# Mutations in a minibinder for an Atopobiaceae DUF1893 protein

The surface that the binder covers consists largely of loops and strands, with valine, leucine and proline side chains alongside lysines and arginines. It belongs to a DUF1893 domain-containing protein from Atopobiaceae.

Target sequence: MWSRSMVGTSTPATSDADMARARELLLAGGTTVAAVKGDVVLTSMEKGVRPLMKWVSRGISLEGFSVADKVVGKAPALLYCLLRARAVYAPVMSLPAKKMLEERGIAVSYDVGVNQVLNARRTGQCPVDASVADIDNPEAGLEAIGKCLERLAGTGGPAASHQ

Starting binder, a helical design of 86 residues: METFDELLDRLYDAIADSQFPEQIEILDQIYELVGGRSGLTDEELAALAQAWARLDDRIEDLRDELDEPAEFYRQIDERFRRILFA

Predicted starting complex, target first:
């Protein structure tokens, strides 16, 4: 009854493979973010949005890249929009980040969604995410994030960190 | 016996205060309590993964200082990953 037929061509799953590789790099440890497109791999051990800020400032494009990041709040999400990432995975992603990414056509996956990413003391929202809470334009977000990082650097040394 | 919530509160405080040996001890107790990812509720996963992200706030301050803080970071990060993803 049902005959053998080629219903459609099987396309390479390079983007699925890229995300699997990015997640593997993140979960193996030693990175805070891993971005993969075929044989091209970008990683960092730097905290928070800092690697993303550097990539933006250097004119790096993540077009076609699958990204795995430890925790994604709205501030990283805005930067992924500027970087033009294809897909972003995080074990924990905030709902505002999810909305920002999806509105810009970036594929989203996460293990758990949260209302907000927390600060170091778990007393309130992450201050970098708070600085962009009402900003939906990624270029405006970049400026606000930069100013926030300057304020945080101006108030803290190792012994006096306040986040 | 401490509950997960009590251990988690202590973990957040230990991270914020850079109490590295205590972080190791607490993470070992959490592992004994829950085993791994399957022993965590979604809310517990979110809280623990966010604690793991807070660890990164400290690495920038310690990267170029001493080998001892870098070794604690490696051990603490390994324990987080064992609980969250094993």
């Amino acid at each position: 009854m049902w005959s053998r037929s080629m219903v459609g061509t099987s396309t390479p799953a390079t983007s699925d493979a890229d995300m699997a590789r990015a997640r593997e790099l993140l979960l193996a440890g030693g990175t805070t973010v891993a971005a993969v497109k075929g044989d091209v791999v970008l990683t960092s051990m730097e905290k928070g949005v800092r690697p993303l800020m550097k990539w933006v400032s250097r004119g790096i494009s993540l077009e076609g890249f699958s990204v795995a990041d430890k925790v994604v709040g709205k501030a990283p999400a805005l930067l992924y929009c500027l970087l033009r990432a294809r897909a972003v995975y995080a074990p924990v992603m905030s709902l505002p980040a999810k909305k920002m990414l999806e509105e810009r056509g970036i594929a989203v996956s996460y293990d758990v969604g949260v209302n907000q990413v927390l600060n170091a003391r778990r007393t309130g929202q992450c201050p970098v995410d708070a600085s962009v809470a009402d900003i939906d334009n990624p270029e405006a977000g970049l400026e606000a994030i930069g100013k926030c990082l300057e304020r945080l650097a101006g108030t803290g040394g190792p012994a006096a960190s306040h986040q | 016996m401490e509950t997960f919530d009590e251990l988690l509160d202590r973990l957040y405080d230990a991270i914020a205060d850079s109490q590295f040996p205590e972080q190791i001890e607490i993470l070992d107790q959490i592992y004994e309590l829950v085993g791994g990812r399957s022993g965590l509720t979604d809310e517990e996963l979110a809280a623990l993964a966010q604690a793991w992200a807070r660890l990164d706030d400290r690495i920038e301050d310690l990267r170029d200082e001493l080998d001892e803080p870098a070794e604690f970071y490696r051990q603490i990060d390994e324990r987080f990953r064992r609980i969250l993803f094993a």

All structures and effects on binding described here are inferred by computation, not observed. Each step mutates the best design so far and is compared with it. Residues belong to the binder unless marked as the target's.

## Leu45Tyr, Glu60Asp and Arg81Lys

The first step puts tyrosine in place of Leu45 (helix 3), aspartate in place of Glu60 (helix 4) and lysine in place of Arg81 (helix 5). The starting binder has no reliable placement from which to read contacts.

The calculation strongly favors the variant, which becomes the best design so far. Tyr45 lies against target Pro91, Asp111 and Val112 and hydrogen-bonds to that aspartate. Asp60 and Lys81 hydrogen-bond to the target backbone at Lys47 and Leu27, respectively. Tyrosine's ring and hydroxyl plausibly suit this partly nonpolar patch, but no mutation can be credited alone.

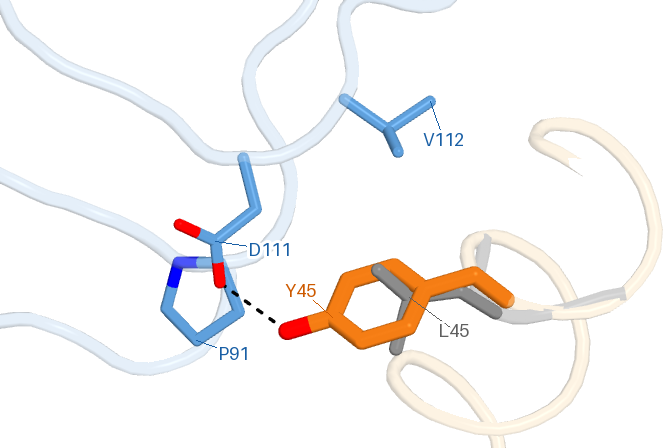
Tyrosine (orange) in place of Leu45 (gray), with target Pro91, Asp111 and Val112 (blue). In every panel, a dashed line is a polar contact in that particular model; only those that persist from model to model count as bonds in the text.

## Asp5Tyr, Asp57Trp and Asp61Ser

Tyrosine goes in place of Asp5 (helix 1), tryptophan in place of Asp57 (a loop) and serine in place of Asp61 (helix 4). Asp5 forms a salt bridge with target Arg122, Asp57 touches target Lys47, and Asp61 pairs with that lysine.

The calculation is about indifferent, and the mutations are not kept. Tyr5 rests on target Arg122 and Trp57 on target Met45, while Ser61 makes no lasting contact. New packing may offset the two lost salt bridges.

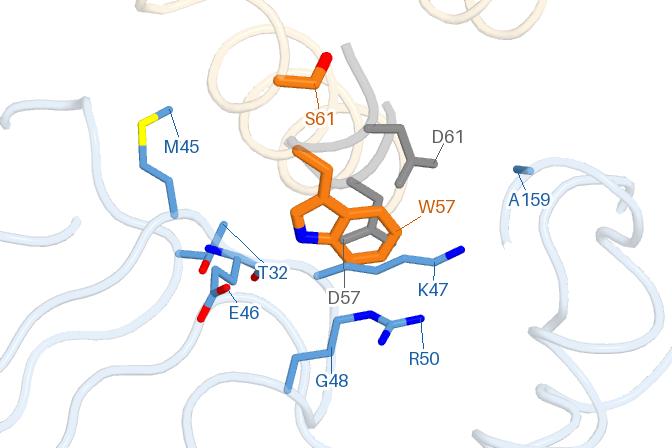
Tryptophan in place of Asp57 and serine in place of Asp61, near target Met45 and Lys47.

## Tyr45Leu, Arg54Phe and Asp60Tyr

This step has leucine in place of Tyr45, phenylalanine in place of Arg54 (helix 3) and tyrosine in place of Asp60. The old residues hydrogen-bond, respectively, to target Asp111 and the target backbone at Leu118 and Lys47.

The combination is strongly disfavored. Leu45 retains only target Val112, Phe54 meets target His162, and Tyr60 meets target Met45 and Glu46. Helix 1 also loses contacts with target Arg121, so the cost probably has several sources.

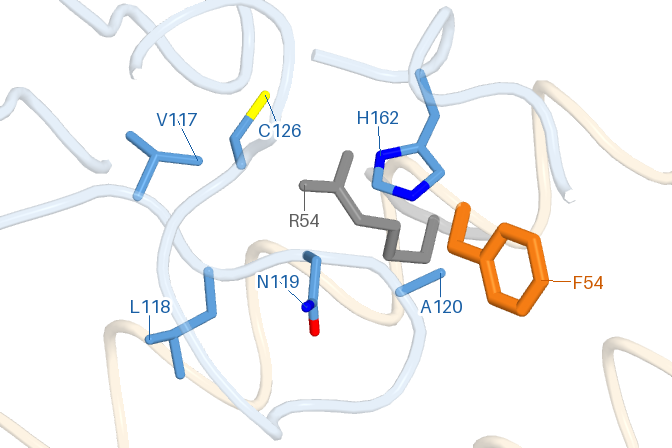
Phenylalanine in place of Arg54, near target Leu118, Ala120 and His162.

## Tyr12His, Ala46Gly and Lys81Met

Histidine stands in place of Tyr12 (helix 1), glycine in place of Ala46 (helix 3) and methionine in place of Lys81. Tyr12 touches target Arg121 and Arg122, Ala46 touches target Val92 and Val112, and Lys81 bonds to target Leu27.

The calculation strongly disfavors the set and cannot place the binder reliably. Glycine may weaken both helix and packing, and methionine lacks lysine's hydrogen-bond donor, but these effects are not separated.

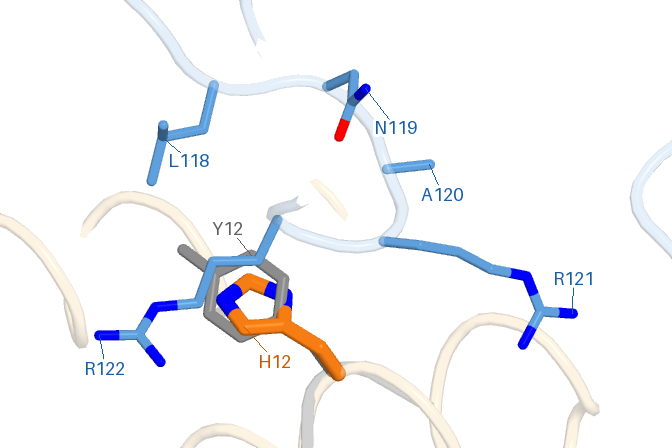
Histidine in place of Tyr12, overlaid on the earlier pose, near target Arg121 and Arg122.

## Asp5His

Histidine in place of Asp5 changes a salt-bridge partner of target Arg122.

The mutation is disfavored. His5 only grazes that arginine, and Ala16 and Asp17 lose target Arg121, although some contacts appear elsewhere. Since tyrosine is tolerated here in combination, the problem may be that histidine offers neither charge pairing nor substantial packing.

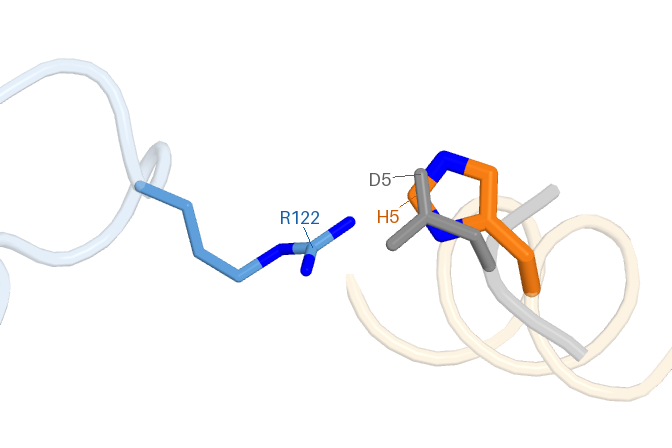
Histidine in place of Asp5, beside target Arg122.

## Asp17Lys, Tyr45Ile and Arg54Met

The mutations are lysine in place of Asp17 (helix 1), isoleucine in place of Tyr45 and methionine in place of Arg54. The old residues make polar links to target Arg121, Asp111 and Leu118, respectively.

This variant is strongly disfavored and has no dependable pose. None of the new side chains is likely to reproduce those links, and lysine may repel the target arginine.

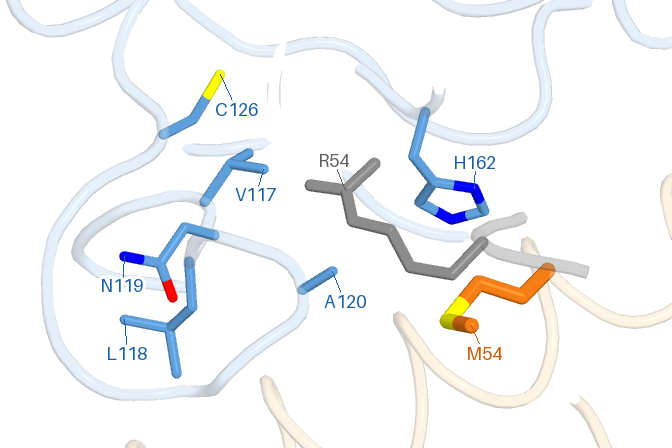
Methionine in place of Arg54, near target Leu118 and Ala120.

## Ala46His, Ala47Ile and Ala53Phe

Helix 3 receives histidine in place of Ala46, isoleucine in place of Ala47 and phenylalanine in place of Ala53. Ala46 sits against target Val92 and Val112, Ala47 brushes target Arg122, and Ala53 meets target Lys70 and Val71.

The calculation disfavors this by a wide margin, leaving the placement uncertain. Alanines probably let the helix approach more closely than these bulky residues allow.

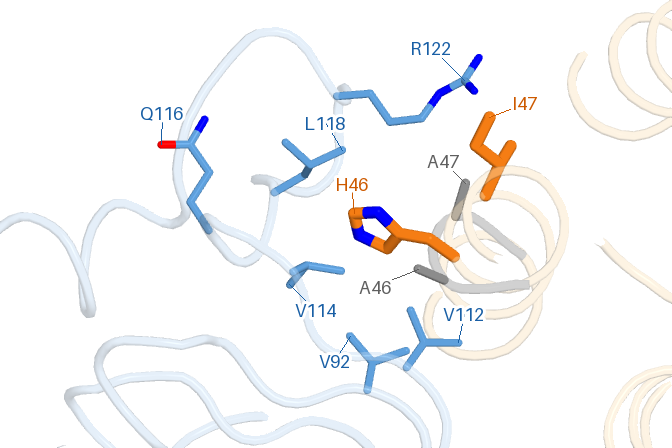
Histidine in place of Ala46 and isoleucine in place of Ala47, near target Val92, Val112 and Arg122.

## Asp13His

In helix 1, histidine goes in place of Asp13, which forms a salt bridge with target Arg121.

This single mutation is strongly disfavored. His13 scarcely reaches the arginine, Asp5 loses target Arg122, and Gln50 loses its packing against target Leu118. The charge pair at position 13 appears to steady the wider interface.

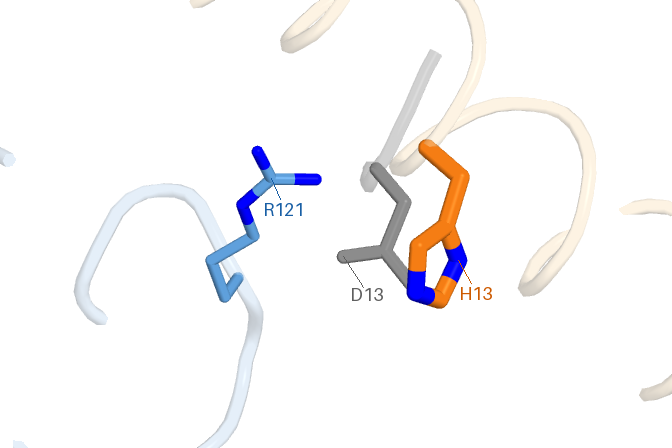
Histidine in place of Asp13, beside target Arg121.

## Gln50Leu

Leucine is tried in place of Gln50 (helix 3), which contacts target Val71, Val92 and Leu118 and hydrogen-bonds to the backbone of the last.

The calculation strongly disfavors it. Leu50 touches only target Val71, and the Asp5 salt bridge disappears. Despite its nonpolar surroundings, this position seems to need glutamine's amide.

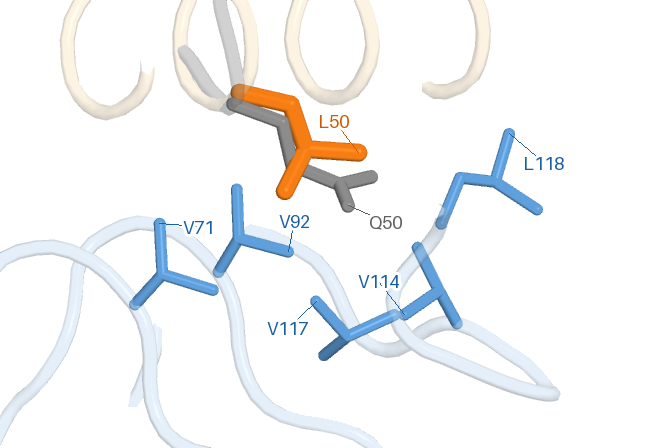
Leucine in place of Gln50, among target Val71, Val92 and Leu118.

## Asp5Glu, Arg54Tyr and Phe85Tyr

This step puts glutamate in place of Asp5, tyrosine in place of Arg54 and tyrosine in place of Phe85 (a loop). Asp5 pairs with target Arg122, Arg54 contacts target Leu118 and Ala120, and Phe85 touches target Leu27.

The variant is neither favored nor disfavored and is set aside. In a shifted pose, Glu5 keeps the salt bridge, Tyr54 meets target Lys47 and His162, and Tyr85 adds a hydrogen bond to target Asp111. Such gains may balance the loss of Arg54's backbone bond and Asp17's salt bridge.

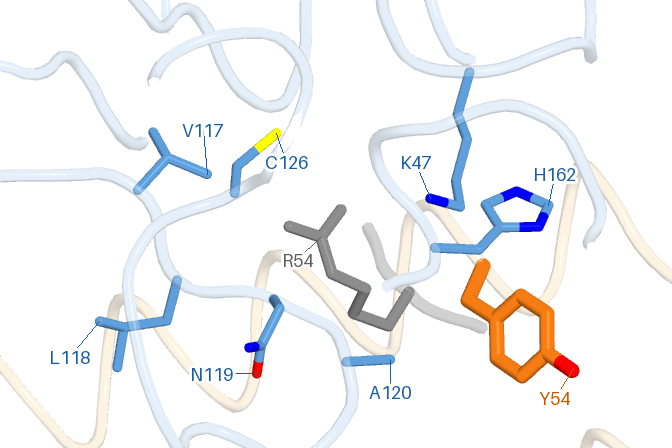
Tyrosine in place of Arg54, near target Lys47, Leu118 and His162.

## Glu65Gln

Glutamine goes in place of Glu65, a helix 4 residue with no persistent target contact.

The calculation favors the mutation, and this variant becomes the best design so far. Gln65 makes no persistent contact either. A negative charge is removed, but the contacts do not explain the gain.

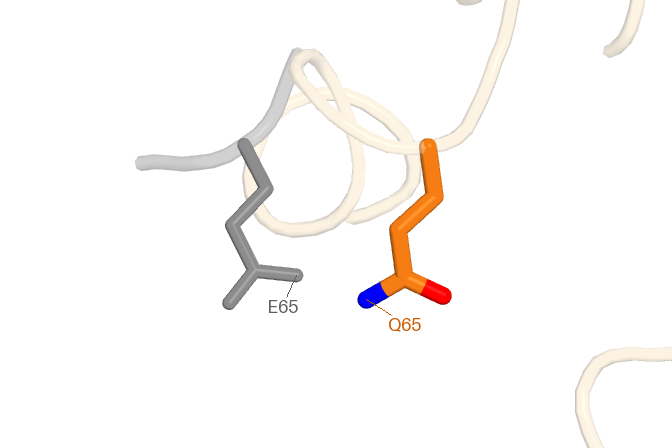
Glutamine in place of Glu65, with the old binder overlaid on the new pose and no target residue close enough to draw.

## Ala49Val

Valine in place of Ala49 enlarges a helix 3 residue that lightly touches target Val71, Pro91 and Val92.

The change is disfavored, even though Val49 packs against target Pro91 and Val92 and Asp56 gains a salt bridge with target Lys70. The contacts do not account for this; valine's poorer fit to helical geometry is one possibility.

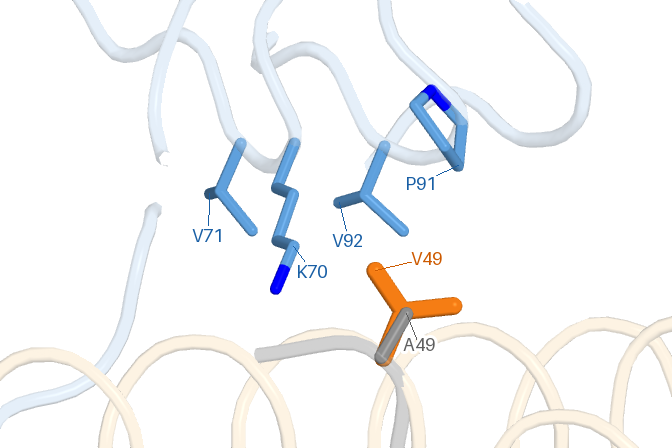
Valine in place of Ala49, near target Val71, Pro91 and Val92.

## Ala46Ile, Gln50Leu and Arg54Leu

Isoleucine stands in place of Ala46, and leucine in place of both Gln50 and Arg54. Ala46 touches target Val92 and Val112, while the other two hydrogen-bond to the backbone of target Leu118.

The set is strongly disfavored. The new residues all find nonpolar contacts, but both backbone bonds vanish, along with several helix 1 contacts. Leu50, already costly alone, may explain much of this.

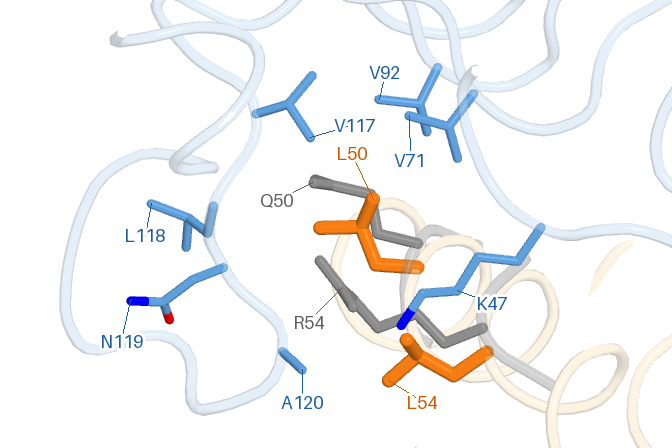
Leucines in place of Gln50 and Arg54, near target Val71, Leu118 and Ala120.

## Asp9Thr, Asp13Phe and Ala16Glu

Helix 1 takes threonine in place of Asp9, phenylalanine in place of Asp13 and glutamate in place of Ala16. Asp9 pairs with target Arg122, and Asp13 with target Arg121, which Ala16 also touches.

The calculation strongly disfavors the variant and finds no trustworthy pose. Removing two salt bridges and crowding position 16 could each contribute.

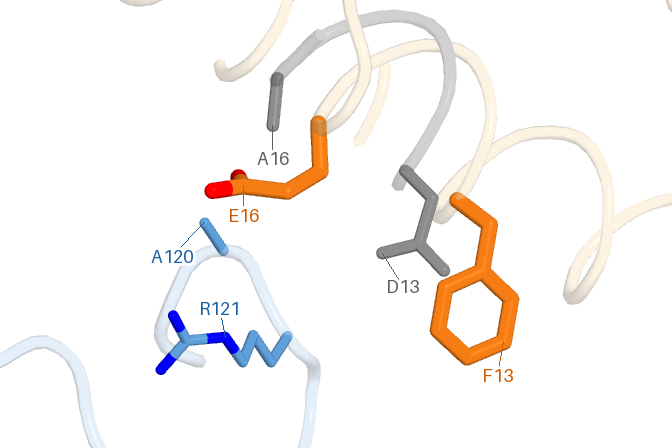
Glutamate in place of Ala16 and phenylalanine in place of Asp13, near target Ala120 and Arg121.

## Ala16Glu

Here the only mutation is glutamate in place of Ala16, which lies against target Arg121.

It is strongly disfavored, and the binder's placement becomes uncertain. An acid beside an arginine might seem complementary, but glutamate may be too large here or be repelled by nearby Asp13 and Asp17.

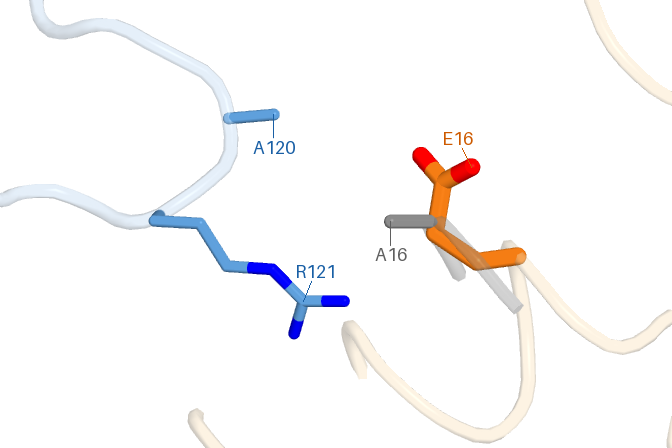
Glutamate in place of Ala16, near target Ala120 and Arg121.

## Leu8Gln, Asp13Glu and Gln50Phe

This step has glutamine in place of Leu8 (helix 1), glutamate in place of Asp13 and phenylalanine in place of Gln50. Leu8 touches target Arg122, Asp13 pairs with target Arg121, and Gln50 bonds to target Leu118.

The calculation disfavors it heavily. Gln8 still touches its arginine, but Glu13 makes no stable contact, suggesting that length matters there as well as charge. Phe50 packs broadly against the target's valines but cannot supply the backbone hydrogen bond.

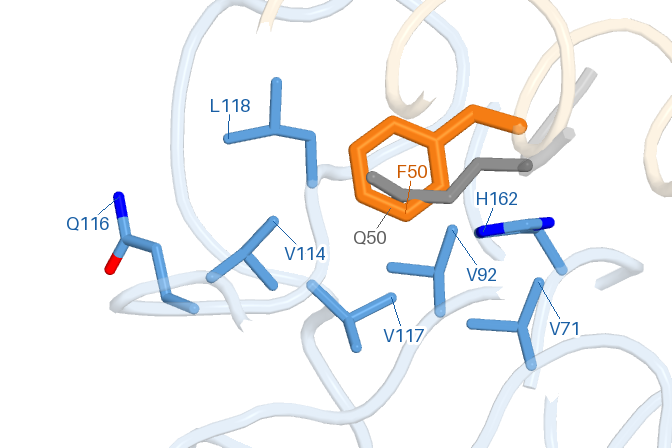
Phenylalanine in place of Gln50, among target Val71, Val92, Val114, Val117 and Leu118.

## Gln50Met

Methionine goes in place of Gln50, which touches target Val71, Val92, Val117 and Leu118 and bonds to that leucine's backbone.

The mutation is strongly disfavored. Met50 keeps the same packing partners but lacks the hydrogen bond, the clearest indication that the amide matters to predicted binding.

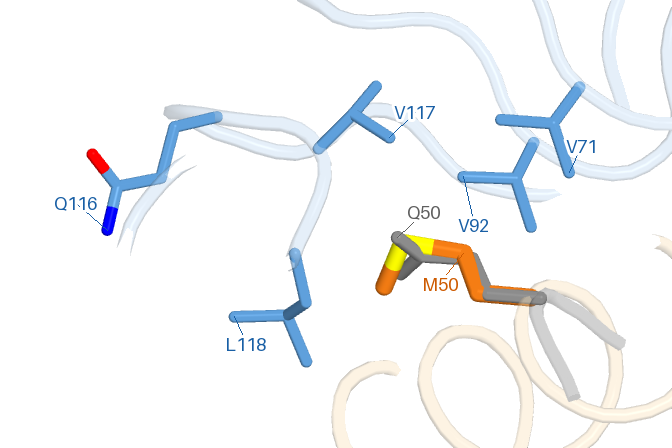
Methionine in place of Gln50, among target Val71, Val92, Val117 and Leu118.

## Asp5Tyr, Trp52Asp and Lys81Ile

Tyrosine stands in place of Asp5, aspartate in place of Trp52 (helix 3) and isoleucine in place of Lys81. The old residues contact target Arg122, Lys70 and Leu27, respectively.

Strongly disfavored by the calculation, the variant has no reliable placement. Because Tyr5 is tolerated in another combination, losing the tryptophan ring or the lysine's backbone bond is the likelier cause.

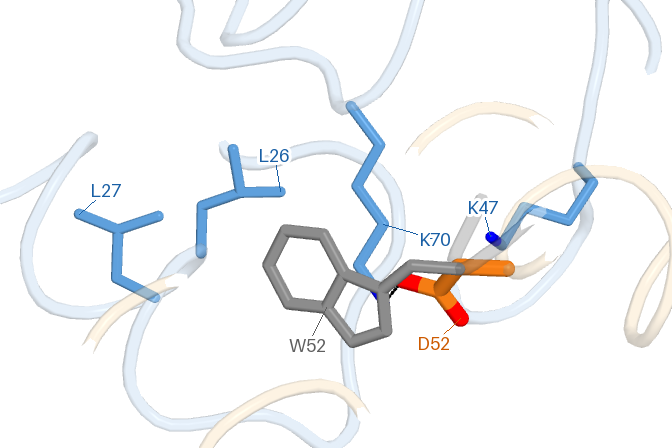
Aspartate in place of Trp52, near target Leu27, Lys47 and Lys70.

## The resulting design and the target's preferences

The best design overall carries tyrosine in place of Leu45, aspartate in place of Glu60, glutamine in place of Glu65 and lysine in place of Arg81. It is strongly favored over the start, and its interface is predicted with confidence.

Final sequence: METFDELLDRLYDAIADSQFPEQIEILDQIYELVGGRSGLTDEEYAALAQAWARLDDRIDDLRDQLDEPAEFYRQIDERFKRILFA

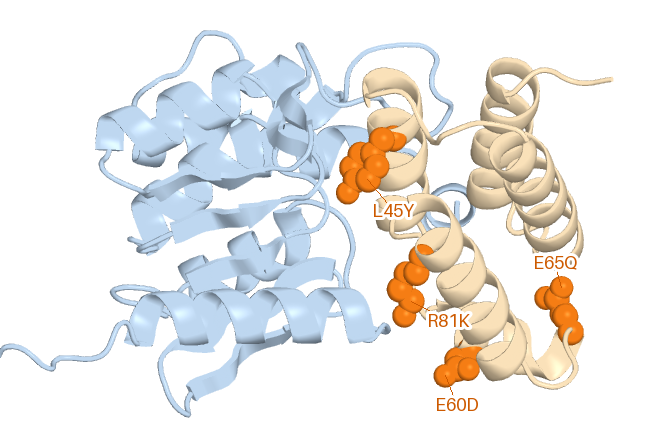
The final complex, with the target pale blue, the binder pale orange and the mutated side chains as orange spheres.

The predictions favor an interface carried by two helices. Helix 1 meets target Arg121 and Arg122 with aspartates at 5, 9, 13 and 17, supported by packing from Leu8, Tyr12 and a small Ala16. Among the acids, the evidence is strongest for Asp13, whereas position 5 accepts glutamate or tyrosine in combination with other mutations.

On helix 3, the predictions favor side chains that both pack and hydrogen-bond: Tyr45 at target Asp111, and Gln50 and the more replaceable Arg54 at the backbone of target Leu118. Alanines suit positions 46, 49 and 53, while Trp52 covers target Lys70. Tyr73 and Lys81 add bonds to the target backbone at Gly30 and Leu27.

The changes to avoid, according to the calculation, are nonpolar residues at 50, histidine at 5 or 13, glutamate at 16 and extra bulk at the close-fitting alanines, even where that bulk adds contacts.